User: What is the target, and where does the binder sit?

Target: MKNKVHPAFSILLTSALTLASTYTSAHQPTTGIAVEKLLKTSQSWDGVPYESYPRGKPELSILKITVQPHTILGWHTHPMPNAAYILSGHLVVEKKDDGMKKTIRAGETLAETVGTVHHGYTEDEPVTLIVFYAGSESLPLSIPAK

Starting binder: MDKKELFVKILKEEVKKLAKEFKGISATLKFQNVGDDIAFLILIVKINNKIYTYVFELDYYPGNGKNIFNEEDIEIIVEQSEEFLEYLVKKQ

Computed backbone of the complex, before any changes:
Amino acid sequence: MKNKVHPAFSILLTSALTLASTYTSAHQPTTGIAVEKLLKTSQSWDGVPYESYPRGKPELSILKITVQPHTILGWHTHPMPNAAYILSGHLVVEKKDDGMKKTIRAGETLAETVGTVHHGYTEDEPVTLIVFYAGSESLPLSIPAK
Amino acid sequence: MDKKELFVKILKEEVKKLAKEFKGISATLKFQNVGDDIAFLILIVKINNKIYTYVFELDYYPGNGKNIFNEEDIEIIVEQSEEFLEYLVKKQ
Repeated sequence: MKNKVHPAFSILLTSALTLASTYTSAHQPTTGIAVEKLLKTSQSWDGVPYESYPRGKPELSILKITVQPHTILGWHTHPMPNAAYILSGHLVVEKKDDGMKKTIRAGETLAETVGTVHHGYTEDEPVTLIVFYAGSESLPLSIPAK
Repeated sequence: MDKKELFVKILKEEVKKLAKEFKGISATLKFQNVGDDIAFLILIVKINNKIYTYVFELDYYPGNGKNIFNEEDIEIIVEQSEEFLEYLVKKQ
């Protein structure tokens, strides 16, 4: 049995081509650029609006961080807007006050809180992430919290 | 002894005292540098043949607005270390 539906094959082929054009995506654009928006936000992951960038002379930092399994990054705050991209594994972030949590996995981003006590932790796998800090020369990247 | 060395020495002594209050736990505090301006204090805890880690990030380059080698930071780190040890005991 070569073909199930002979006359419908032309109709299915036409419909499949139309559907394939709409669902399976055409070729990548032939232009010299492809863009994936990973993050654009005016608020942290918990829905709190960012207020401002810090005063003073800007100092940008990017850290590549690998955290081994079964590790807690201690309770802290950040005095500046910062964002992460997870390269591999996953990280759980948690606010101290209300226990609100978010799990961020490979390929995902996080808009981190400013001034709110939080931490991150790993479970049974390591995480590797890139963190960008929109800082100032007078500010530490992280402040241990009570 | 410089301020960093004293800070780390005090914390290692405090963690040692804390660990004695918990049965079946050993705890070690490691200091790890990244360049000349970022450091981690790493609390490594062994309980029931498992290893658990708690990490404090410290900034100590001259440009920041905070003195990270102060008594307030020692207090916070010791408090968080105790909370972590309590958590691990409960988790078993």

Model: It is a cupin domain-containing protein from Pseudomonadota. The 92-residue minibinder lays its third strand along target residues H70 to W75 and also meets the target's C-terminal stretch, E137 to K146. All structures and binding outcomes here are computed, not measured.

User: Is E57L+E83L worth synthesizing for tighter predicted binding?

Model: Probably not; predicted binding is unchanged. On the binder's third strand, L57 rests against target S142 as glutamate does. On its second helix, position 83 loses only marginal contacts. Neither charge seems essential.

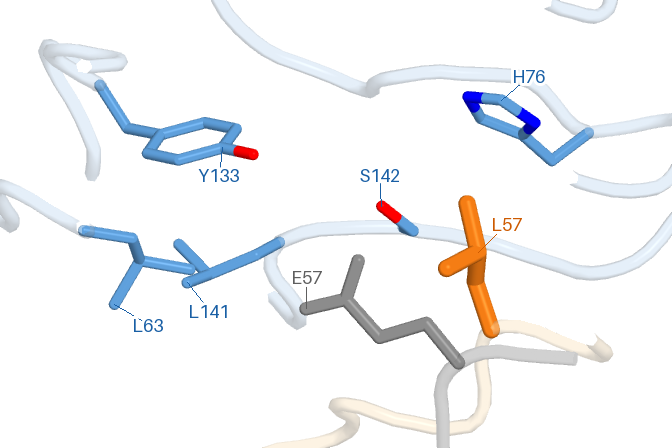
E57L near target L141 and S142, with the old side chain gray, the new one orange and target residues blue. The close-ups each come from a single predicted structure, whose polar contacts are dashed; the description keeps to bonds found in a majority of the models.

User: Where does Y54F+K66M land relative to the parent sequence?

Model: Above it in the predictions, so both changes carry forward. Without the hydroxyl, binder position 54 loses a hydrogen bond to target W75's backbone but adds L73 to its I72 and G74 contacts. Binder V55, F56 and Y87 also gain contacts, while loop residue M66 has no lasting one. The strand may seat more snugly, though neither change is isolated.

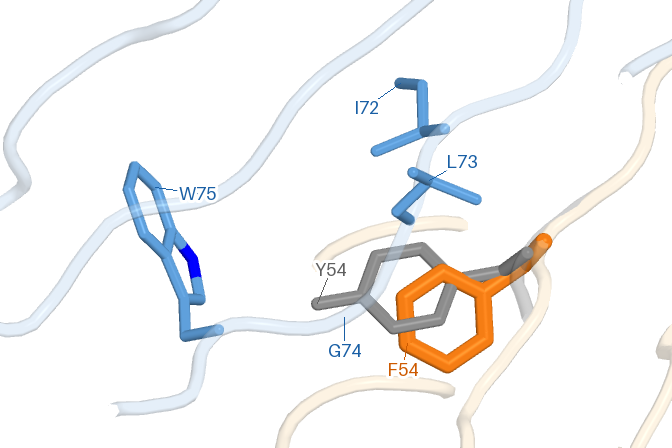
Y54F beside target I72, L73, G74 and W75.

User: Is T53Y+N64S predicted to bind less well?

Model: No, comparable binding is predicted, and the parent stays. Binder Y53 keeps the backbone hydrogen bonds to target H70 and I72 and reaches Q68, while binder V55 loses target T71. Loop residue S64 only grazes target S138. Strand pairing uses the main chain, which may explain why a large ring is tolerated.

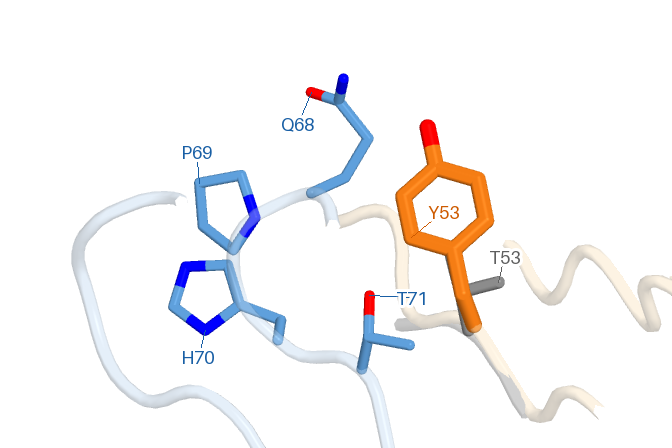
T53Y with target Q68, H70 and T71.

User: How does F56Y+L58I+I76T alter recognition?

Model: It is predicted to worsen. Binder Y56 adds a hydrogen bond to target W75's backbone, I58 loses a faint touch on P144, and T76 adds K146 to its P144 and A145 contacts. The contacts don't explain the decline, but small, polar threonine may suit that nonpolar patch poorly.

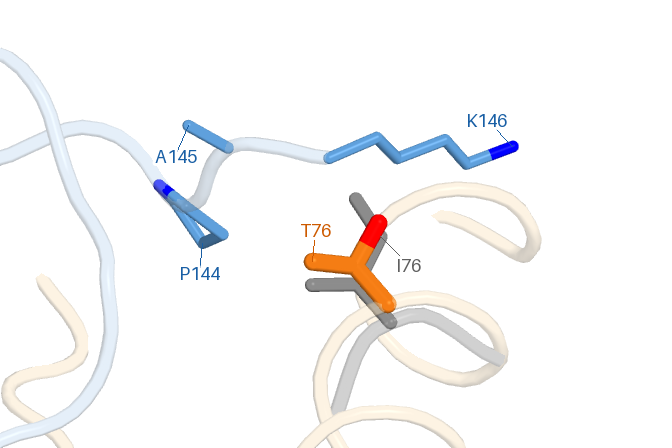
I76T against target P144, A145 and K146.

User: I'm thinking about E57P+D59R+E79D. Worth it?

Model: Not for binding; no change is expected. Binder P57 trades target S142 for H76, and D79 still skims K146. Binder R59 keeps target P140 but gives up aspartate's hydrogen bonds to the L141 and S142 backbone, so those bonds appear dispensable in this combination.

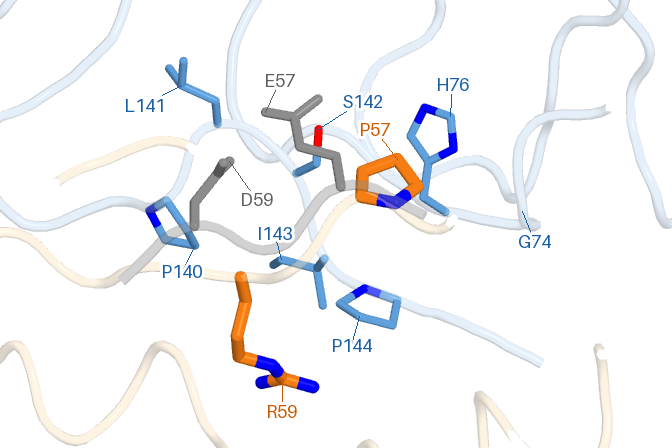
D59R and E57P near target H76, P140, L141 and S142.

User: Is E57Q+I76L+Y87E worth making?

Model: Probably not; modelled binding stays level. Binder Q57 still meets target S142, and L76 covers P144 and A145 plus K146, so leucine seems a fair substitute for isoleucine. Binder position 87 loses target I72, and binder Y61 loses P140, without evident net cost.

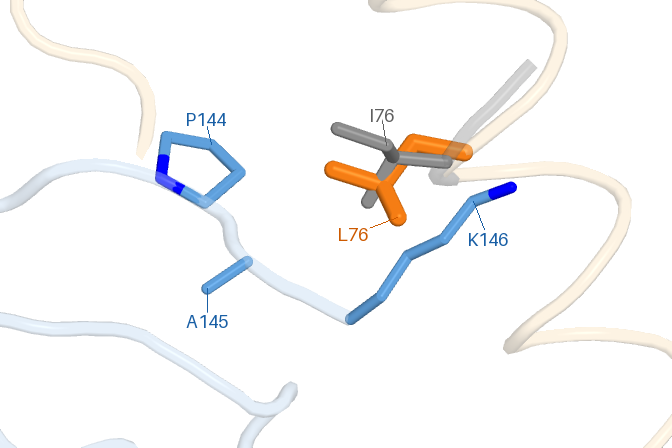
I76L beside target P144, A145 and K146.

User: Where does I76V+E79P fall against the parent sequence?

Model: Far below it in predicted binding. Binder V76 retains target P144 and A145, P79 loses a slight brush with K146, and Y87 leaves I72. Proline lacks the amide hydrogen a helix needs, so it may distort the second helix, though the smaller valine could contribute.

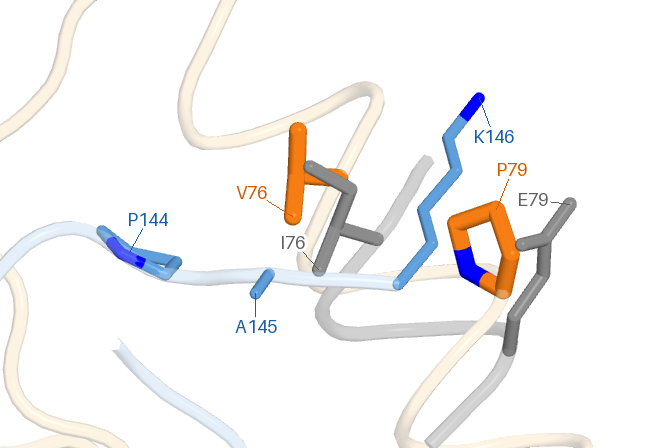
I76V and E79P near target P144, A145 and K146.

User: Should one expect T53V+F54Y to bind less well?

Model: Yes, weaker binding is predicted. Binder V53 loses the backbone bond to target H70, and Y54 loses L73 without recovering its bond to W75. The contacts that binder V55, F56 and Y87 gained alongside F54 also vanish. That supports phenylalanine at 54, although valine may share the blame.

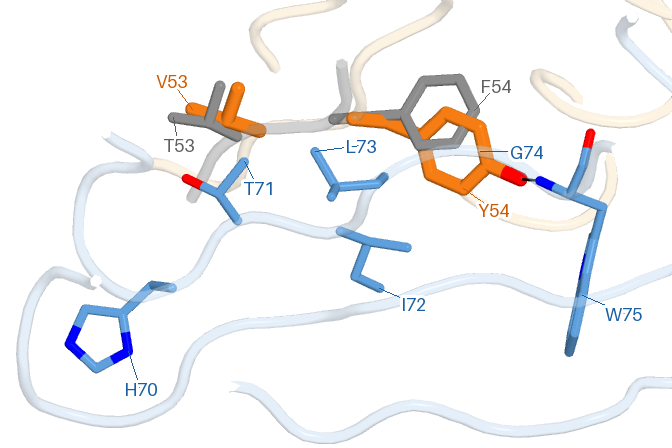
T53V and F54Y along target H70 to W75.

User: What does V55Q+E57D+D73E do to recognition?

Model: It worsens sharply in the model. Binder Q55 keeps its strand pairing but loses target T71, D57 hardly reaches S142, and E73 settles against P144. Binder D59 loses its backbone bonds and Y61 leaves target P140. A polar side chain beside the target's hydrophobic L73 is a plausible cause, though it is not tested alone.

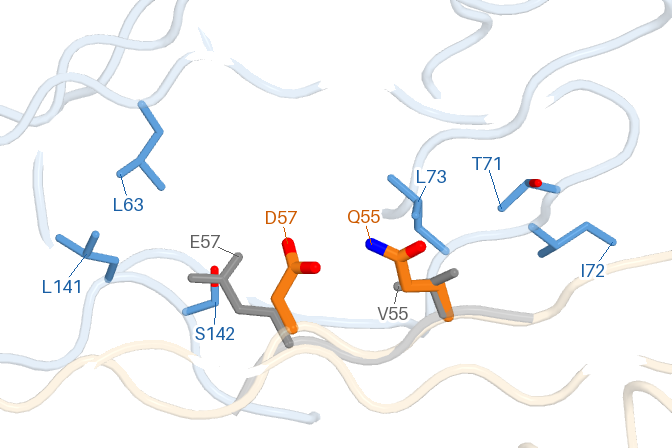
V55Q and E57D with target T71, L73 and S142.

User: What about E57K+E83S? Worth it?

Model: Not for binding, which is predicted to hold steady. Binder K57 forms a hydrogen bond with target S142, and S83 drops a marginal contact with W75. Even reversing the charge at 57 makes no apparent difference.

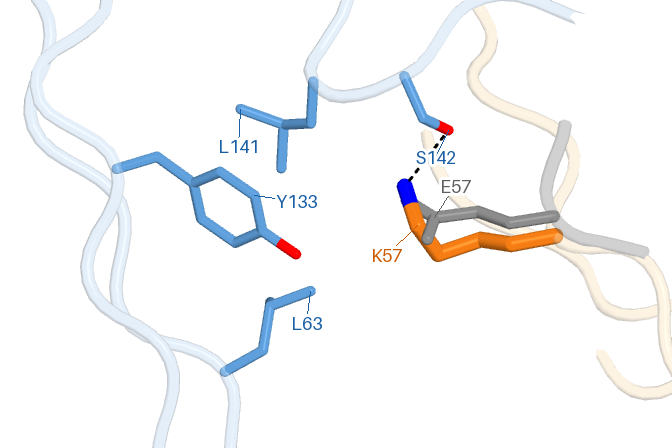
E57K near target L141 and S142.

User: Would D59L+Y87I be worth synthesizing?

Model: No, it is predicted to bind far worse. Binder L59 touches target L141 but loses P140 and the backbone bonds, while I87 leaves I72. A new bond from binder E57 to target S142 does not compensate. Since the arginine variant tolerates losing those backbone bonds, the trouble may be a nonpolar group facing polar backbone, or isoleucine at 87.

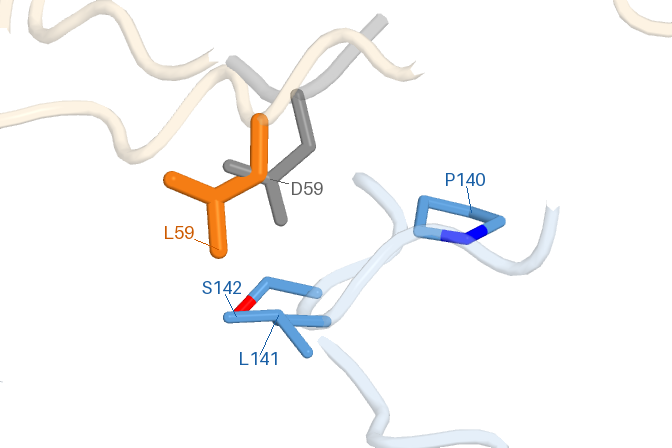
D59L against target P140, L141 and S142.

User: Where does I38E+D59S stand relative to the parent?

Model: Below it, by prediction. On the binder's second strand, position 38 leaves target L63 for L141, putting a charge beside leucine where there was a hydrophobic pairing. Binder S59 keeps the bond to target L141's backbone but not to S142's. Either change could be responsible.

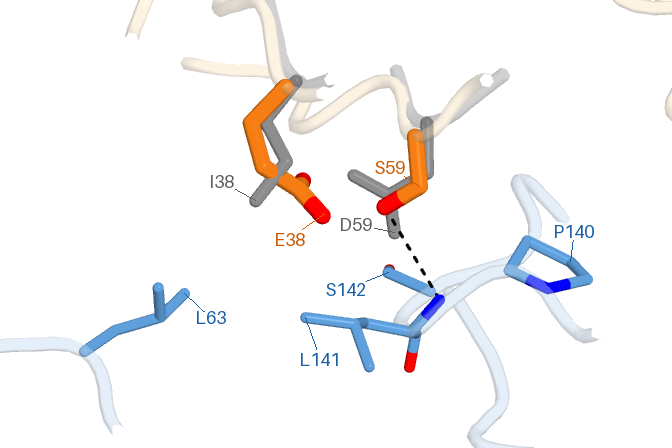
D59S and I38E with target L63, P140, L141 and S142.

User: Would F56I+I76G be expected to bind more poorly?

Model: Yes, poorer binding is expected. Binder I56 keeps target P144 but no longer spans to G74. Binder G76 loses P144 and only skims A145 and K146, although binder E72 picks up K146. Both changes remove nonpolar bulk around the target's tail, and glycine may also loosen the helix.

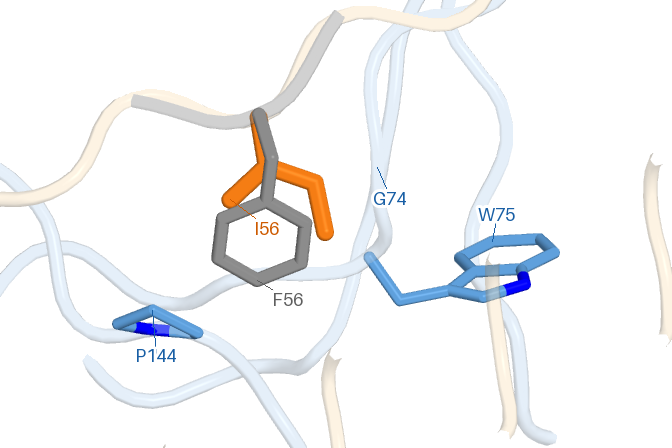
F56I near target G74, W75 and P144.

User: How does Q80M+F84W affect recognition?

Model: Predicted recognition is much worse. Binder Q80 hydrogen-bonds to the backbone of target W75 and A145, bridging strand and tail. Methionine lies against G74 and W75 but makes neither bond. Binder W84 still meets target I72, while Y87 loses it. The missing bridge is a likely cause, possibly compounded by tryptophan's bulk.

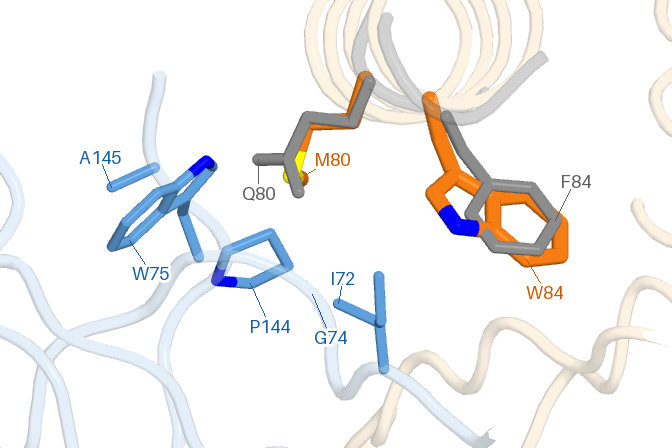
Q80M and F84W with target I72, G74, W75 and A145.

User: I'm considering F56Y+N64P+F84W. Worth it?

Model: Probably not; binding is predicted to fall. Binder Y56 keeps target G74 but loses P144, and position 64 stays off the target. With W84, binder Y87 again loses target I72, hinting at crowding. Both variants containing Y56 decline, as do both containing W84, but neither change appears alone.

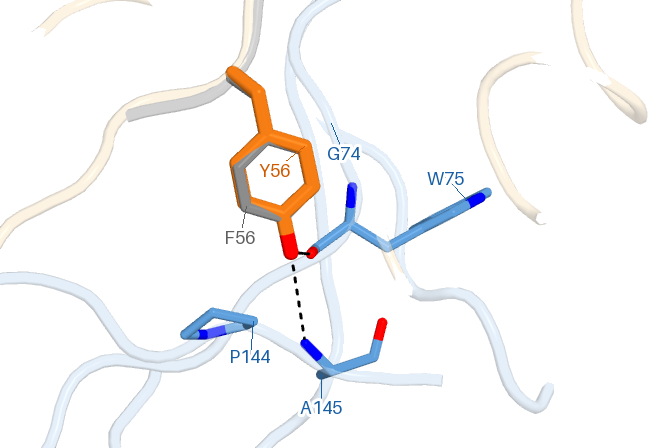
F56Y beside target G74, W75 and P144.

User: Is Y52S+Q80I worth making for tighter predicted binding?

Model: No, predicted binding is far worse, and the model cannot place the binder reliably, so its contacts are unknown. In the parent, binder Y52 leans on target H70 and Q80 bridges W75 and A145. Serine lacks the ring and isoleucine the amide, so both supports may be gone.

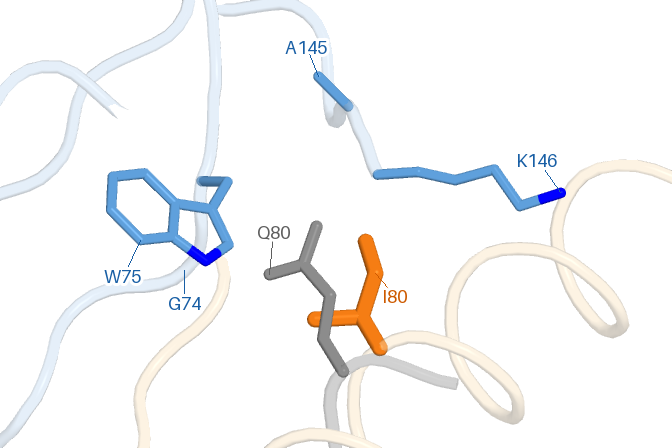
Q80I with target G74, W75, A145 and K146.

User: Where does T53S+D59N land against the parent sequence?

Model: Above it in predicted binding, so both changes join the parent. Binder S53 keeps the pairing with target H70 and I72, and N59 keeps its P140 contact and backbone bonds to L141 and S142. These unchanged contacts don't explain the gain. Perhaps a neutral amide, which can both donate and accept hydrogen bonds, suits that backbone better.

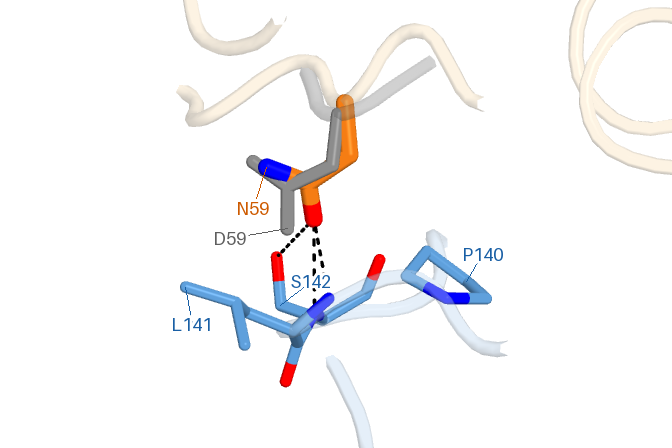
D59N beside target P140, L141 and S142.

User: Should one expect Y60F+M66Y+D73V to bind less well?

Model: No, better binding is expected, and all three carry forward. Binder Y66 lies against target P140 and I143, where methionine has no lasting contact. Binder V73 meets target P144 with a nonpolar group in place of a charge, while F60 stays off the target. Better hydrophobic cover of the tail is a reasonable inference, with the credit unassigned.

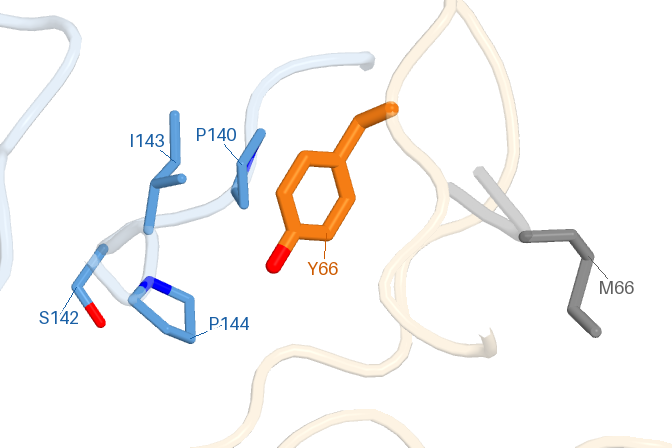
M66Y near target P140 and I143, with the old binder laid onto the new pose.

User: How does S53D+I76R alter recognition?

Model: It is predicted to worsen greatly. Binder D53 loses the backbone bond to target H70, and Y52, N59 and Y87 also lose contacts. Binder R76 bonds to target P144's backbone but gives up the nonpolar fit there and brings positive charge near K146. Aspartate is also a poor strand former, so both may hurt.

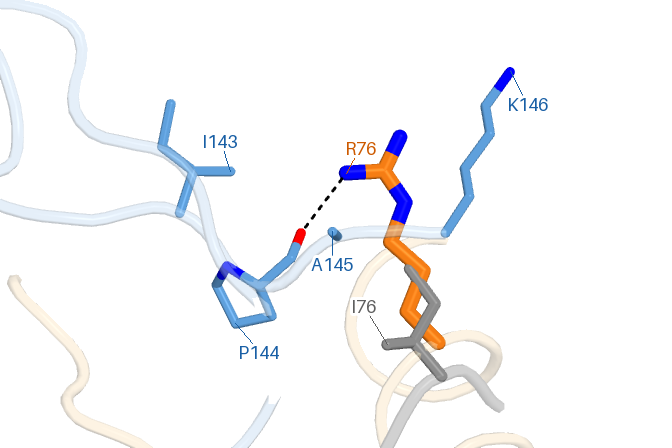
I76R against target P144, A145 and K146.

User: Which design is best overall?

Model: The one carrying T53S+Y54F+D59N+Y60F+K66Y+D73V. It is predicted to bind far better than the start, with a confidently modelled interface.

Final binder: MDKKELFVKILKEEVKKLAKEFKGISATLKFQNVGDDIAFLILIVKINNKIYSFVFELNFYPGNGYNIFNEEVIEIIVEQSEEFLEYLVKKQ

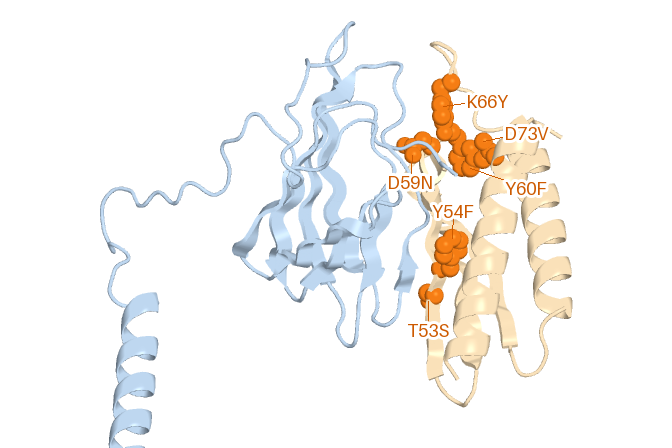
The final complex, with the target pale blue, the binder pale orange and side chains that differ from the start as orange spheres.

User: What does this target want from a binder?

Model: The predictions favor a strand paired through binder positions 53 and 55 with target H70, I72 and G74. Serine, threonine or tyrosine at 53 preserves that pairing. Around it they favor aromatic Y52, F54 and F56, nonpolar V55 and I38, and F84 against target I72.

For the target's tail, they favor asparagine at binder 59, tyrosines at 61 and 66, valine at 73, and isoleucine or leucine at 76, with Q80 bridging the backbone of target W75 and A145. Binder positions 57 and 83 look permissive.

Because changes come in groups, the warnings are inferences. The predictions argue against valine or aspartate at 53, polar residues at 38 or 55, replacing F56, leucine at 59, small or charged residues at 76, proline at 79, nonpolar residues at 80 and tryptophan at 84.